Antibody variants against a putative DNA-binding protein

The target was a putative DNA-binding protein from Pseudomonadota: MSTAFESIKRGLQEAIEHAEGHSPPGTRIHRPRPVDVKALRAKVGMTQEQFAARFGFSTATLRHWERGDRTPHGPALVLLNVIERNPTAVIEALSA

The starting antibody Fv was: VH: QVQLQESGPGLVKPSETLSLTCTVSGFPVSRLVLHWVRQAPGKGLEWLGVILDDGSTDYNTPFTSRLTISVDTSKNQFSLKLSSVTAADTAVYYCARNGQLGLDHWGQGTLVTVSS VL: EIVLTQSPDFQSVTPKEKVTITCRASQSVENYLHWYQQKPDQSPKLLIKHGSTLGSGIPSRFSGSGSGTDFTLTINSLEAEDAATYYCQQTYEEVRTFGQGTKLEIK

Predicted structure:
């Protein structure tokens, strides 16, 4: 357990630090690194339905991200960064 | 449970097109990410390509001009076509399903010999 | 293309010994590195996924470690049934690649 929890915690901390630690004085730009959602899904080998169900996204939203109609932001982008770094840990932590 | 079975001719003449089918049992092909991998006799594994659930494909660089991977949902099958074959294409051909990371289900493989 | 180089190519091993096989990538694959076991005349079987996660039904004597470019598969008390060829695979790039394989034989 603690290894999976530690990996998720570390991924979240990294995403937050990236967004906060890179803000210049007087600028409030809080963005985790962009994620190519289709490339990430291909790396983990899941269908759109599997990826959405496993990680708590709607299939419709996932399709919009992959088409480029929408860009992930906020908590969704943070989660996508964590997934990219540690997909197995996230799968284990969210096991249904 | 998912079962995969490759089928096709065992012998193909040089310069012709190798055609193989991967028949899927126990699960719809529309919900699979499927790879083709081959292994020349006495040699290692060589990744050929993948087809995703949205129909998009990625192919290994040497095969981009000769390889086509497709799906037929009505027959619950995947297909591989490799054109302009030579003796170097002699191998056991596998279809394999992507699990949640890694290829967790493999067919038994089918030997294809390219010989004049 | 990411090249995976395994070491050794071949090893003759004694049961109950610890066996270590390495896989070195030509560039970082982060943790998108998987291990397969292939016994003679059989299809490959997923052993380790994503660097260190055991595949389903895989005995705990198998373990994987490493990240980036250097990866290790360890068999902590070799059994006779472990005689096989072992392959690493990266899935970091669109073009996936396998290592050349490591064959283990039992003395």
């Amino acid at each position: 357990m603690s290894t999976a929890f530690e990996s998720i915690k570390r991924g979240l901390q990294e995403a937050i630090e990236h967004a906060e630690g890179h803000s210049p004085p007087g600028t409030r730009i809080h963005r985790p690194r962009p994620v190519d959602v289709k490339a990430l899904r291909a790396k983990v080998g899941m269908t759109q339905e599997q990826f959405a169900a496993r990680f708590g996204f709607s299939t419709a939203t996932l399709r919009h991200w992959e088409r480029g109609d929408r860009t992930p932001h906020g908590p969704a982008l943070v989660l996508l960064n964590v997934i990219e770094r540690n997909p197995t840990a996230v799968i284990e932590a969210l096991s249904a | 449970q998912v079962q995969l079975q490759e089928s096709g001719p065992g012998l193909v003449k040089p310069s012709e097109t190798l055609s193989l089918t991967c028949t899927v049992s126990g699960f719809p092909v529309s919900r699979l990410v499927l790879h083709w991998v081959r292994q020349a006799p006495g040699k290692g594994l060589e990744w050929l390509g993948v087809i995703l659930d949205d129909g998009s494909t990625d192919y290994n660089t040497p095969f981009t001009s000769r390889l086509t991977i497709s799906v037929d949902t009505s027959k619950n099958q995947f297909s591989l076509k490799l054109s302009s074959v030579t003796a170097a294409d002699t191998a056991v051909y596998y279809c394999a399903r992507n699990g949640q990371l890694g290829l967790d289900h493999w067919g038994q493989g089918t030997l294809v010999t390219v010989s004049s | 293309e990411i090249v995976l180089t395994q070491s050794p190519d071949f090893q003759s091993v004694t049961p109950k010994e610890k066996v270590t096989i390495t896989c070195r990538a030509s560039q970082s694959v982060e943790n998108y590195l998987h291990w397969y076991q292939q016994k003679p005349d059989q299809s490959p079987k997923l052993l380790i996924k994503h660097g260190s996660t055991l595949g389903s039904g895989i005995p705990s004597r198998f373990s994987g470690s490493g990240s980036g470019t250097d990866f290790t598969l360890t068999i902590n008390s070799l059994e006779a049934e472990d005689a096989a060829t072992y392959y690493c695979q990266q899935t970091y790039e669109e073009v996936r690649t396998f290592g050349q394989g490591t064959k283990l034989e039992i003395k």

The site centred on target residues K38 to Q48, where a helix ended in a short turn, with a neighbouring patch from E84 to I91. Numbering runs sequentially along each chain. Antibody residues are marked VH or VL, and all others belong to the target. Nothing was measured in a lab: the structures were predicted, and each effect was judged by computation. Every round began from the best design so far, the template.

Round one combined VH R to Y at position 31, VH D to V at position 53 and VL H to Y at position 50. The arginine had paired with E49, the aspartate had engaged R41, T47 and the Q48 backbone, and the histidine had rested on N86, P87 and T88. Predicted affinity fell sharply. No reliable pose emerged, leaving the cause unclear.

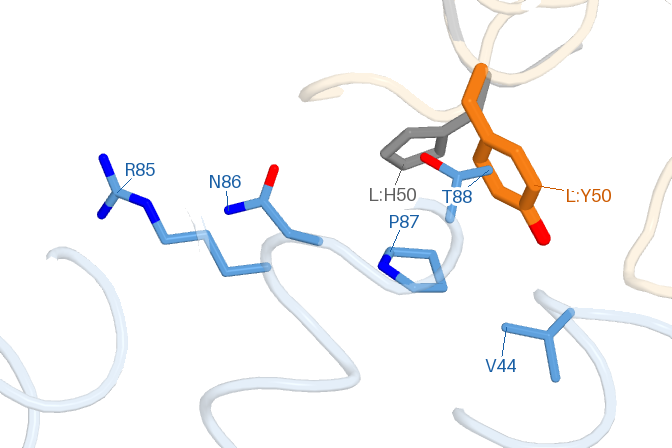
VL H to Y at position 50 is overlaid on the earlier pose near target N86, P87 and T88, with the old side chain gray, the new orange and the target blue. Here and below, any dashes link polar atoms that lie close in one sampled model; some don't hold up in repeat predictions, and the text doesn't count them.

Round two changed VH Q to E at position 100, where glutamine had lain against M46 and I91. Computed binding went up, and this became the template. Glutamate kept the M46 contact and formed a salt bridge with R54. The two side chains are similar in shape, so the added charge probably explained the gain.

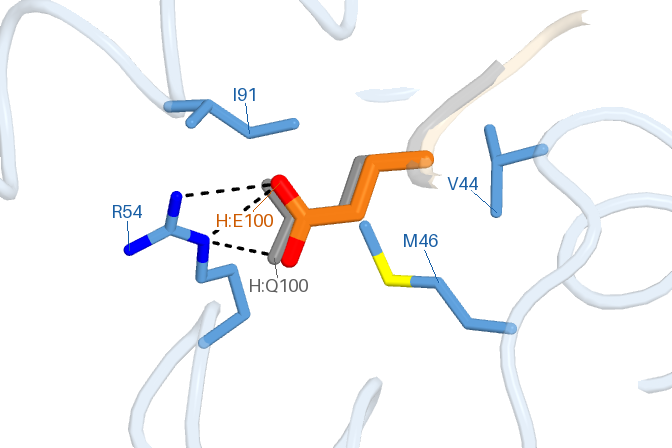
VH Q to E at position 100 is shown with target M46, R54 and I91.

Next came VH V to F at position 33, whose valine sat against G45. The variant ranked far worse. The ring touched A42, G45, M46 and T47, but VH D54 lost a salt bridge to R41. Its bulk may have displaced the neighbouring antibody loop.

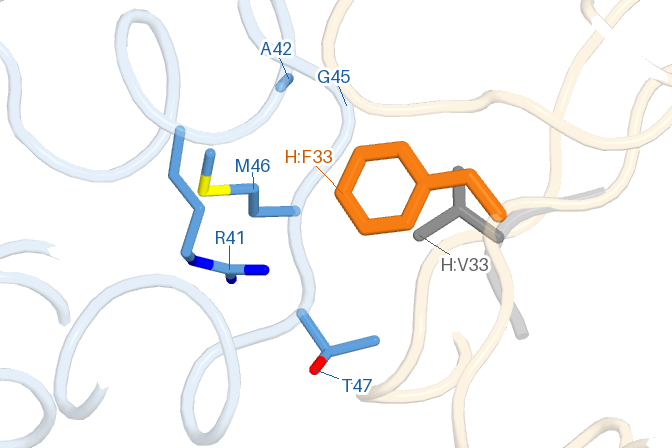
VH V to F at position 33 appears beside target A42, G45, M46 and T47.

Round four made three replacements: VH N to L at position 98, VL Y to V at position 32 and VL Y to A at position 92. VH N98 had touched G45, VL Y32 had covered K43, E84 and P87, and VL Y92 had grazed K43. Predicted binding was far weaker. The complex could not be modelled with confidence, and no single replacement could be blamed.

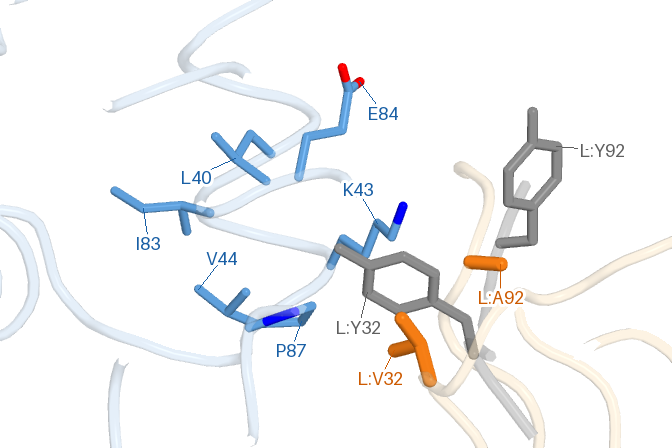
VL Y to V at position 32 and Y to A at position 92 are shown near target K43, E84 and P87.

Round five tried VH L to I at position 52, VH D to A at position 53 and VL N to Q at position 31. The leucine had met A42, the aspartate had held R41, T47 and Q48, and the asparagine had brushed R85. Computed binding went down steeply. Isoleucine lay against T47, alanine made no lasting contact, and glutamine still brushed R85. Despite new contacts nearby, VH R31 and VH D54 also lost their salt bridges, suggesting a wider disturbance of charge pairing.

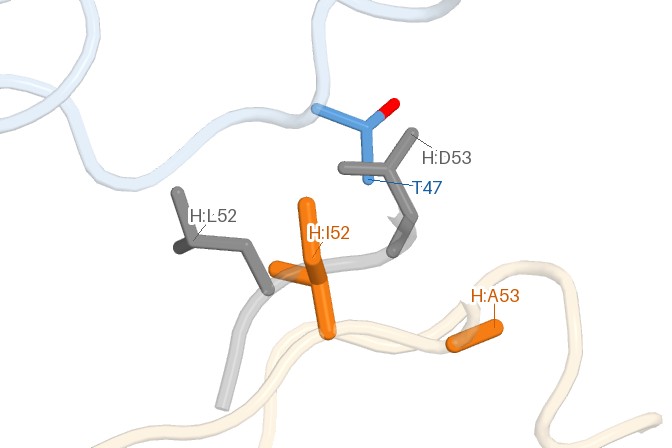
VH D to A at position 53 and L to I at position 52 appear by target T47, with the old binder overlaid on the new pose.

In round six, VL T to N at position 91 replaced a residue that just reached K43. It ranked worse. Asparagine hydrogen-bonded to the K43 backbone and VH L101 gained contact with T88, so the contacts did not explain the decline.

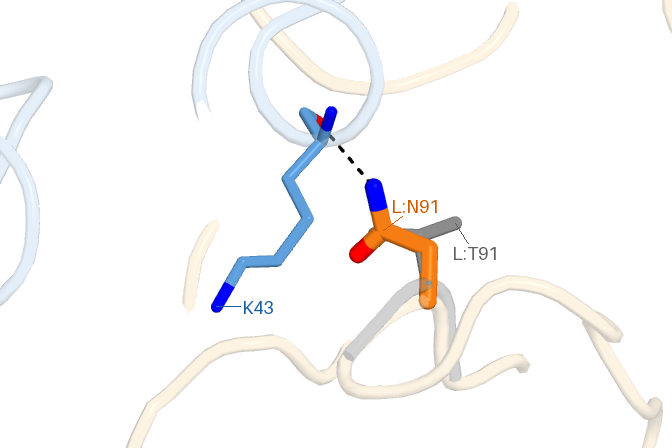
VL T to N at position 91 is shown with target K43.

Round seven brought VH V to A at position 33, VL E to W at position 30 and VL R to F at position 96. The valine had met G45, the glutamate had skimmed E84 and R85, and the arginine had hydrogen-bonded to the A42 backbone. Predicted binding was greatly reduced, with no dependable pose to show why.

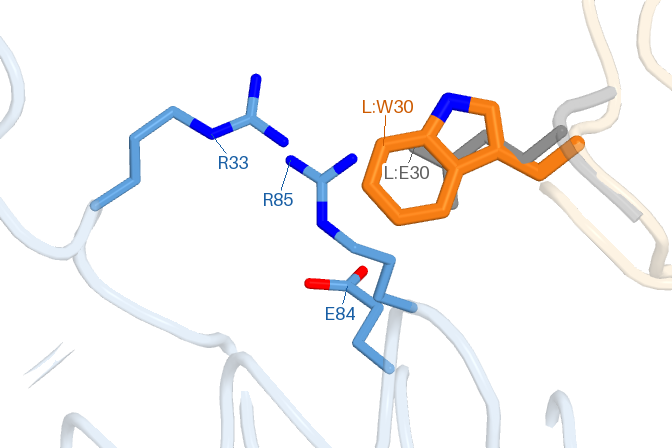
VL E to W at position 30 appears near target R33, E84 and R85.

Round eight paired VL Y to F at position 32 with VL R to E at position 96. The old residues had hydrogen-bonded to the backbones of E84 and A42, respectively. The pair ranked far worse. Phenylalanine retained only K43 and P87, glutamate found no steady partner, and VH L101 lost its backbone bond to V44. Neither new side chain normally donates a hydrogen bond, which may have mattered beside backbone carbonyls.

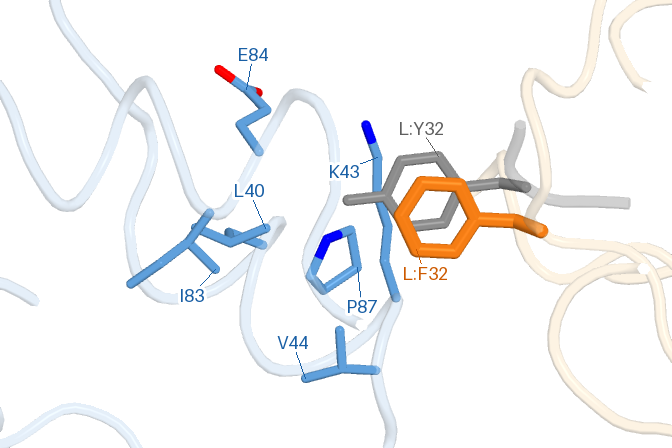
VL Y to F at position 32 is shown with target K43, E84 and P87.

Round nine combined VH D to N at position 58, VL Y to W at position 32 and VL T to N at position 91. The aspartate had no steady contact, the tyrosine had covered K43, E84 and P87, and the threonine had grazed K43. Predicted affinity rose, and all three entered the template. Tryptophan kept the E84 backbone bond while also reaching L40 and V44. VL N91 bonded to the K43 backbone, and VH N58 remained unengaged. Since VL N91 alone had ranked worse, the larger ring was a plausible contributor, though it was not tested separately.

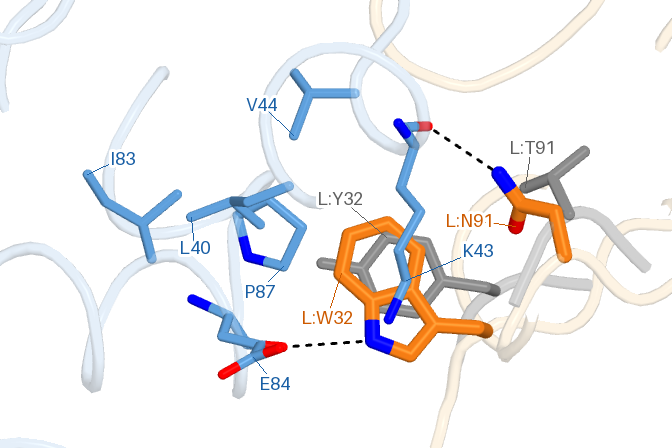
VL Y to W at position 32 and T to N at position 91 appear with target L40, K43, V44, E84 and P87.

Round ten introduced VH N to G at position 98, VH E to G at position 100 and VL E to D at position 94. VH N98 had touched G45, VH E100 had engaged M46, R54 and I91, and VL E94 had sat near the similarly charged D36. Predicted binding weakened greatly. VH G98 only skimmed G45, VH G100 bonded to the V44 backbone as VH L101 let go of it, and VL D94 grazed A39. Losing the R54 bridge and loosening the loop with glycines may both have contributed.

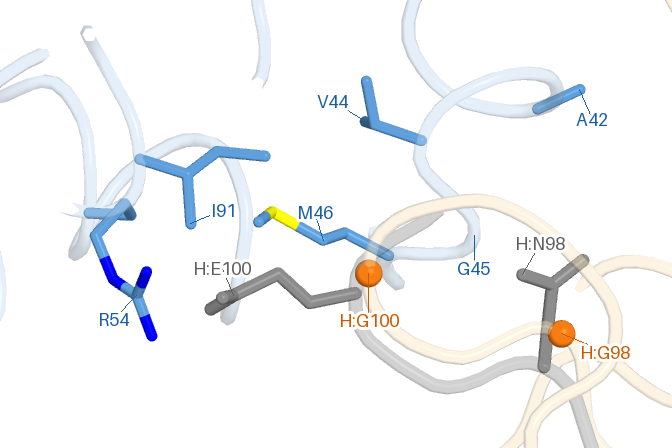
VH E to G at position 100 and N to G at position 98 are shown with target V44, G45, M46 and R54.

Round eleven changed only VH D to I at position 53, the partner of R41, T47 and the Q48 backbone. Computed binding went far down, and no trustworthy pose remained. Isoleucine's side chain offers neither charge nor hydrogen bonding, so the aspartate's polar contacts were probably important, consistent with the valine and alanine variants.

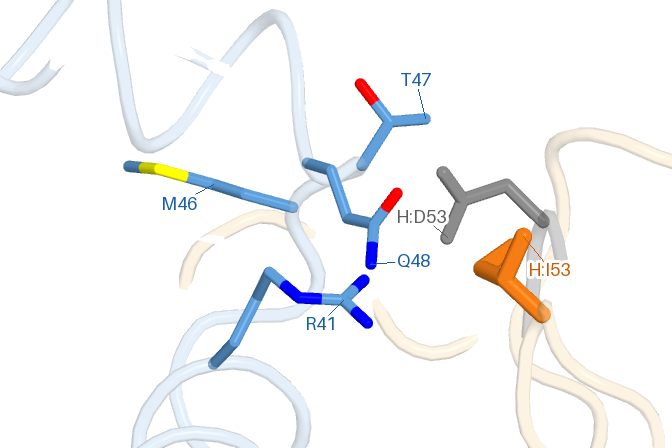
VH D to I at position 53 appears near target R41, T47 and Q48.

Round twelve tried VH S to N at position 56 and VL R to K at position 96. The serine had hydrogen-bonded to K38, while the arginine lightly touched A42 and K43 in this template. Predicted binding was reduced. Asparagine merely grazed K38, and lysine only brushed K43. The missing hydrogen bond was one possible cause.

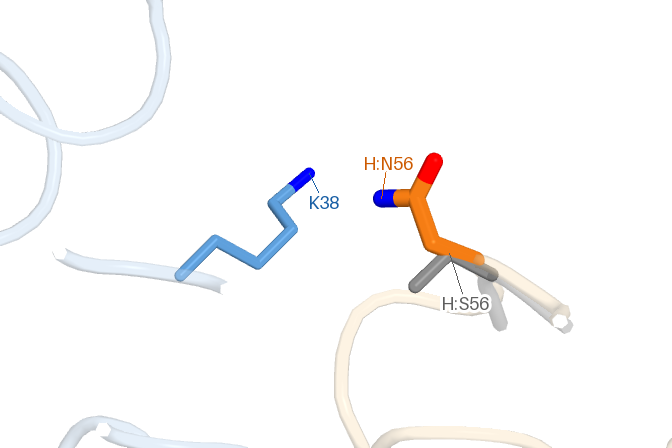
VH S to N at position 56 is shown with target K38.

Round thirteen made VL E to S at position 93 and VL E to K at position 94. The first glutamate had no regular partner, and the second lay close to D36. Predicted binding improved, and both were carried forward. Serine stayed unengaged, while lysine formed a salt bridge with D36. Turning repulsion into attraction was the likely reason, although the two replacements were not separated.

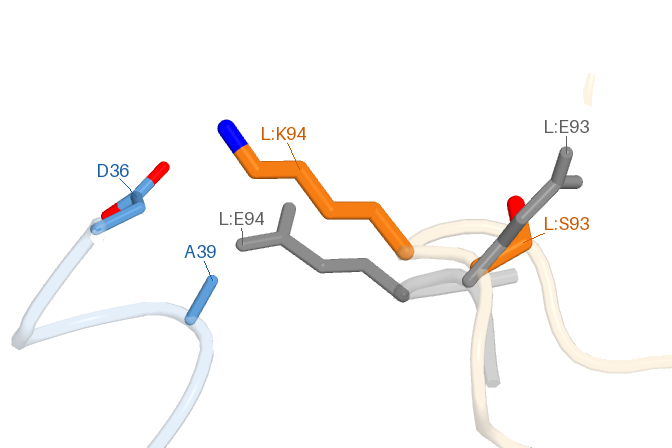
VL E to K at position 94 and E to S at position 93 appear with target D36 and A39.

Round fourteen combined VH D to G at position 53, VL T to E at position 53 and VL Y to F at position 92. The aspartate had held R41, T47 and Q48, the threonine had rested on T88, and the tyrosine had skimmed K43. Predicted affinity fell a long way. Glutamate kept T88 and VL F92 made a backbone hydrogen bond with K43, but glycine held nothing steadily and VH D54 lost R41 too. This again suggested a need for VH D53.

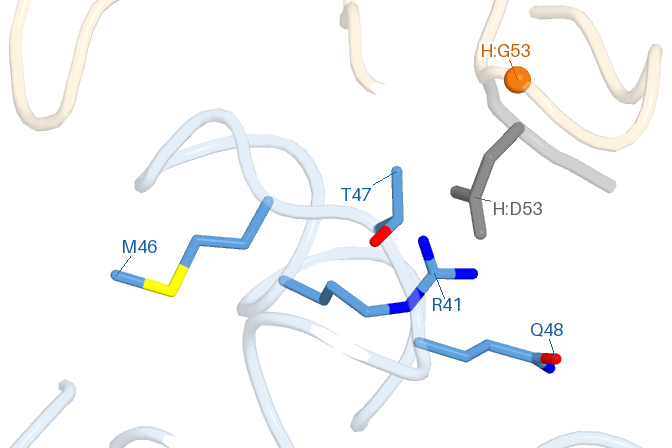
VH D to G at position 53 is shown near target R41, T47 and Q48.

Round fifteen paired VH E to Q at position 100 with VL W to Y at position 32. The glutamate had engaged M46 and R54, and the tryptophan had spanned L40, K43, V44, E84 and P87. The variant ranked worse. Glutamine touched M46 and I91 without the salt bridge, and tyrosine no longer reached L40 or V44. Both losses plausibly counted.

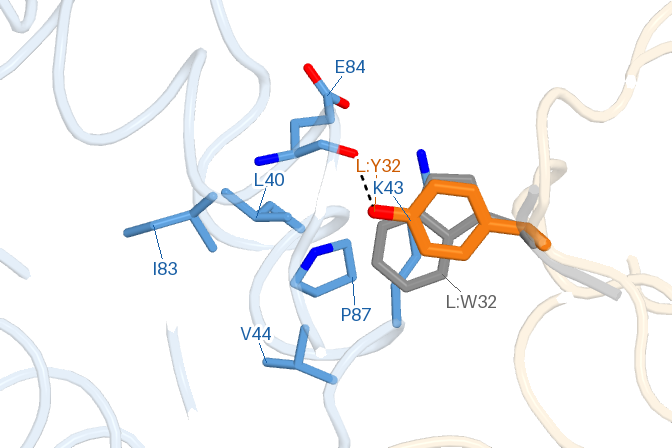
VL W to Y at position 32 appears with target L40, K43, V44, E84 and P87.

The best design was the template from round thirteen, which ranked far better than the start. It carried VH N58 and E100, together with VL W32, N91, S93 and K94: VH: QVQLQESGPGLVKPSETLSLTCTVSGFPVSRLVLHWVRQAPGKGLEWLGVILDDGSTNYNTPFTSRLTISVDTSKNQFSLKLSSVTAADTAVYYCARNGELGLDHWGQGTLVTVSS VL: EIVLTQSPDFQSVTPKEKVTITCRASQSVENWLHWYQQKPDQSPKLLIKHGSTLGSGIPSRFSGSGSGTDFTLTINSLEAEDAATYYCQQNYSKVRTFGQGTKLEIK

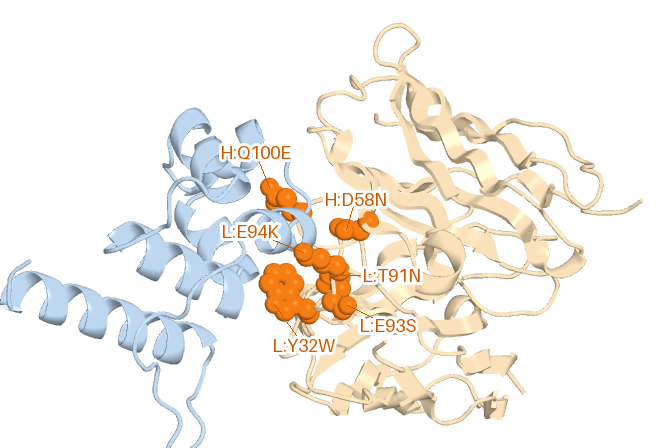
The final complex is shown with the target pale blue, the binder pale orange and side chains that differ from the start as orange spheres.

The predictions favored matched charges around a closely packed centre: VH D53 and VH D54 facing target R41 and K38, VH E100 facing R54, and probably VL K94 facing D36. In the centre, they favored a compact valine at VH position 33 against G45 and, less certainly, a broad, hydrogen-bonding tryptophan at VL position 32 between V44 and P87. VH L101 and VL R96 held the target backbone at V44 and A42. The changes to avoid, by these predictions, were removing VH D53, putting a bulky ring at VH position 33 and neutralizing VH E100, and every combination that replaced VL R96 also ranked lower.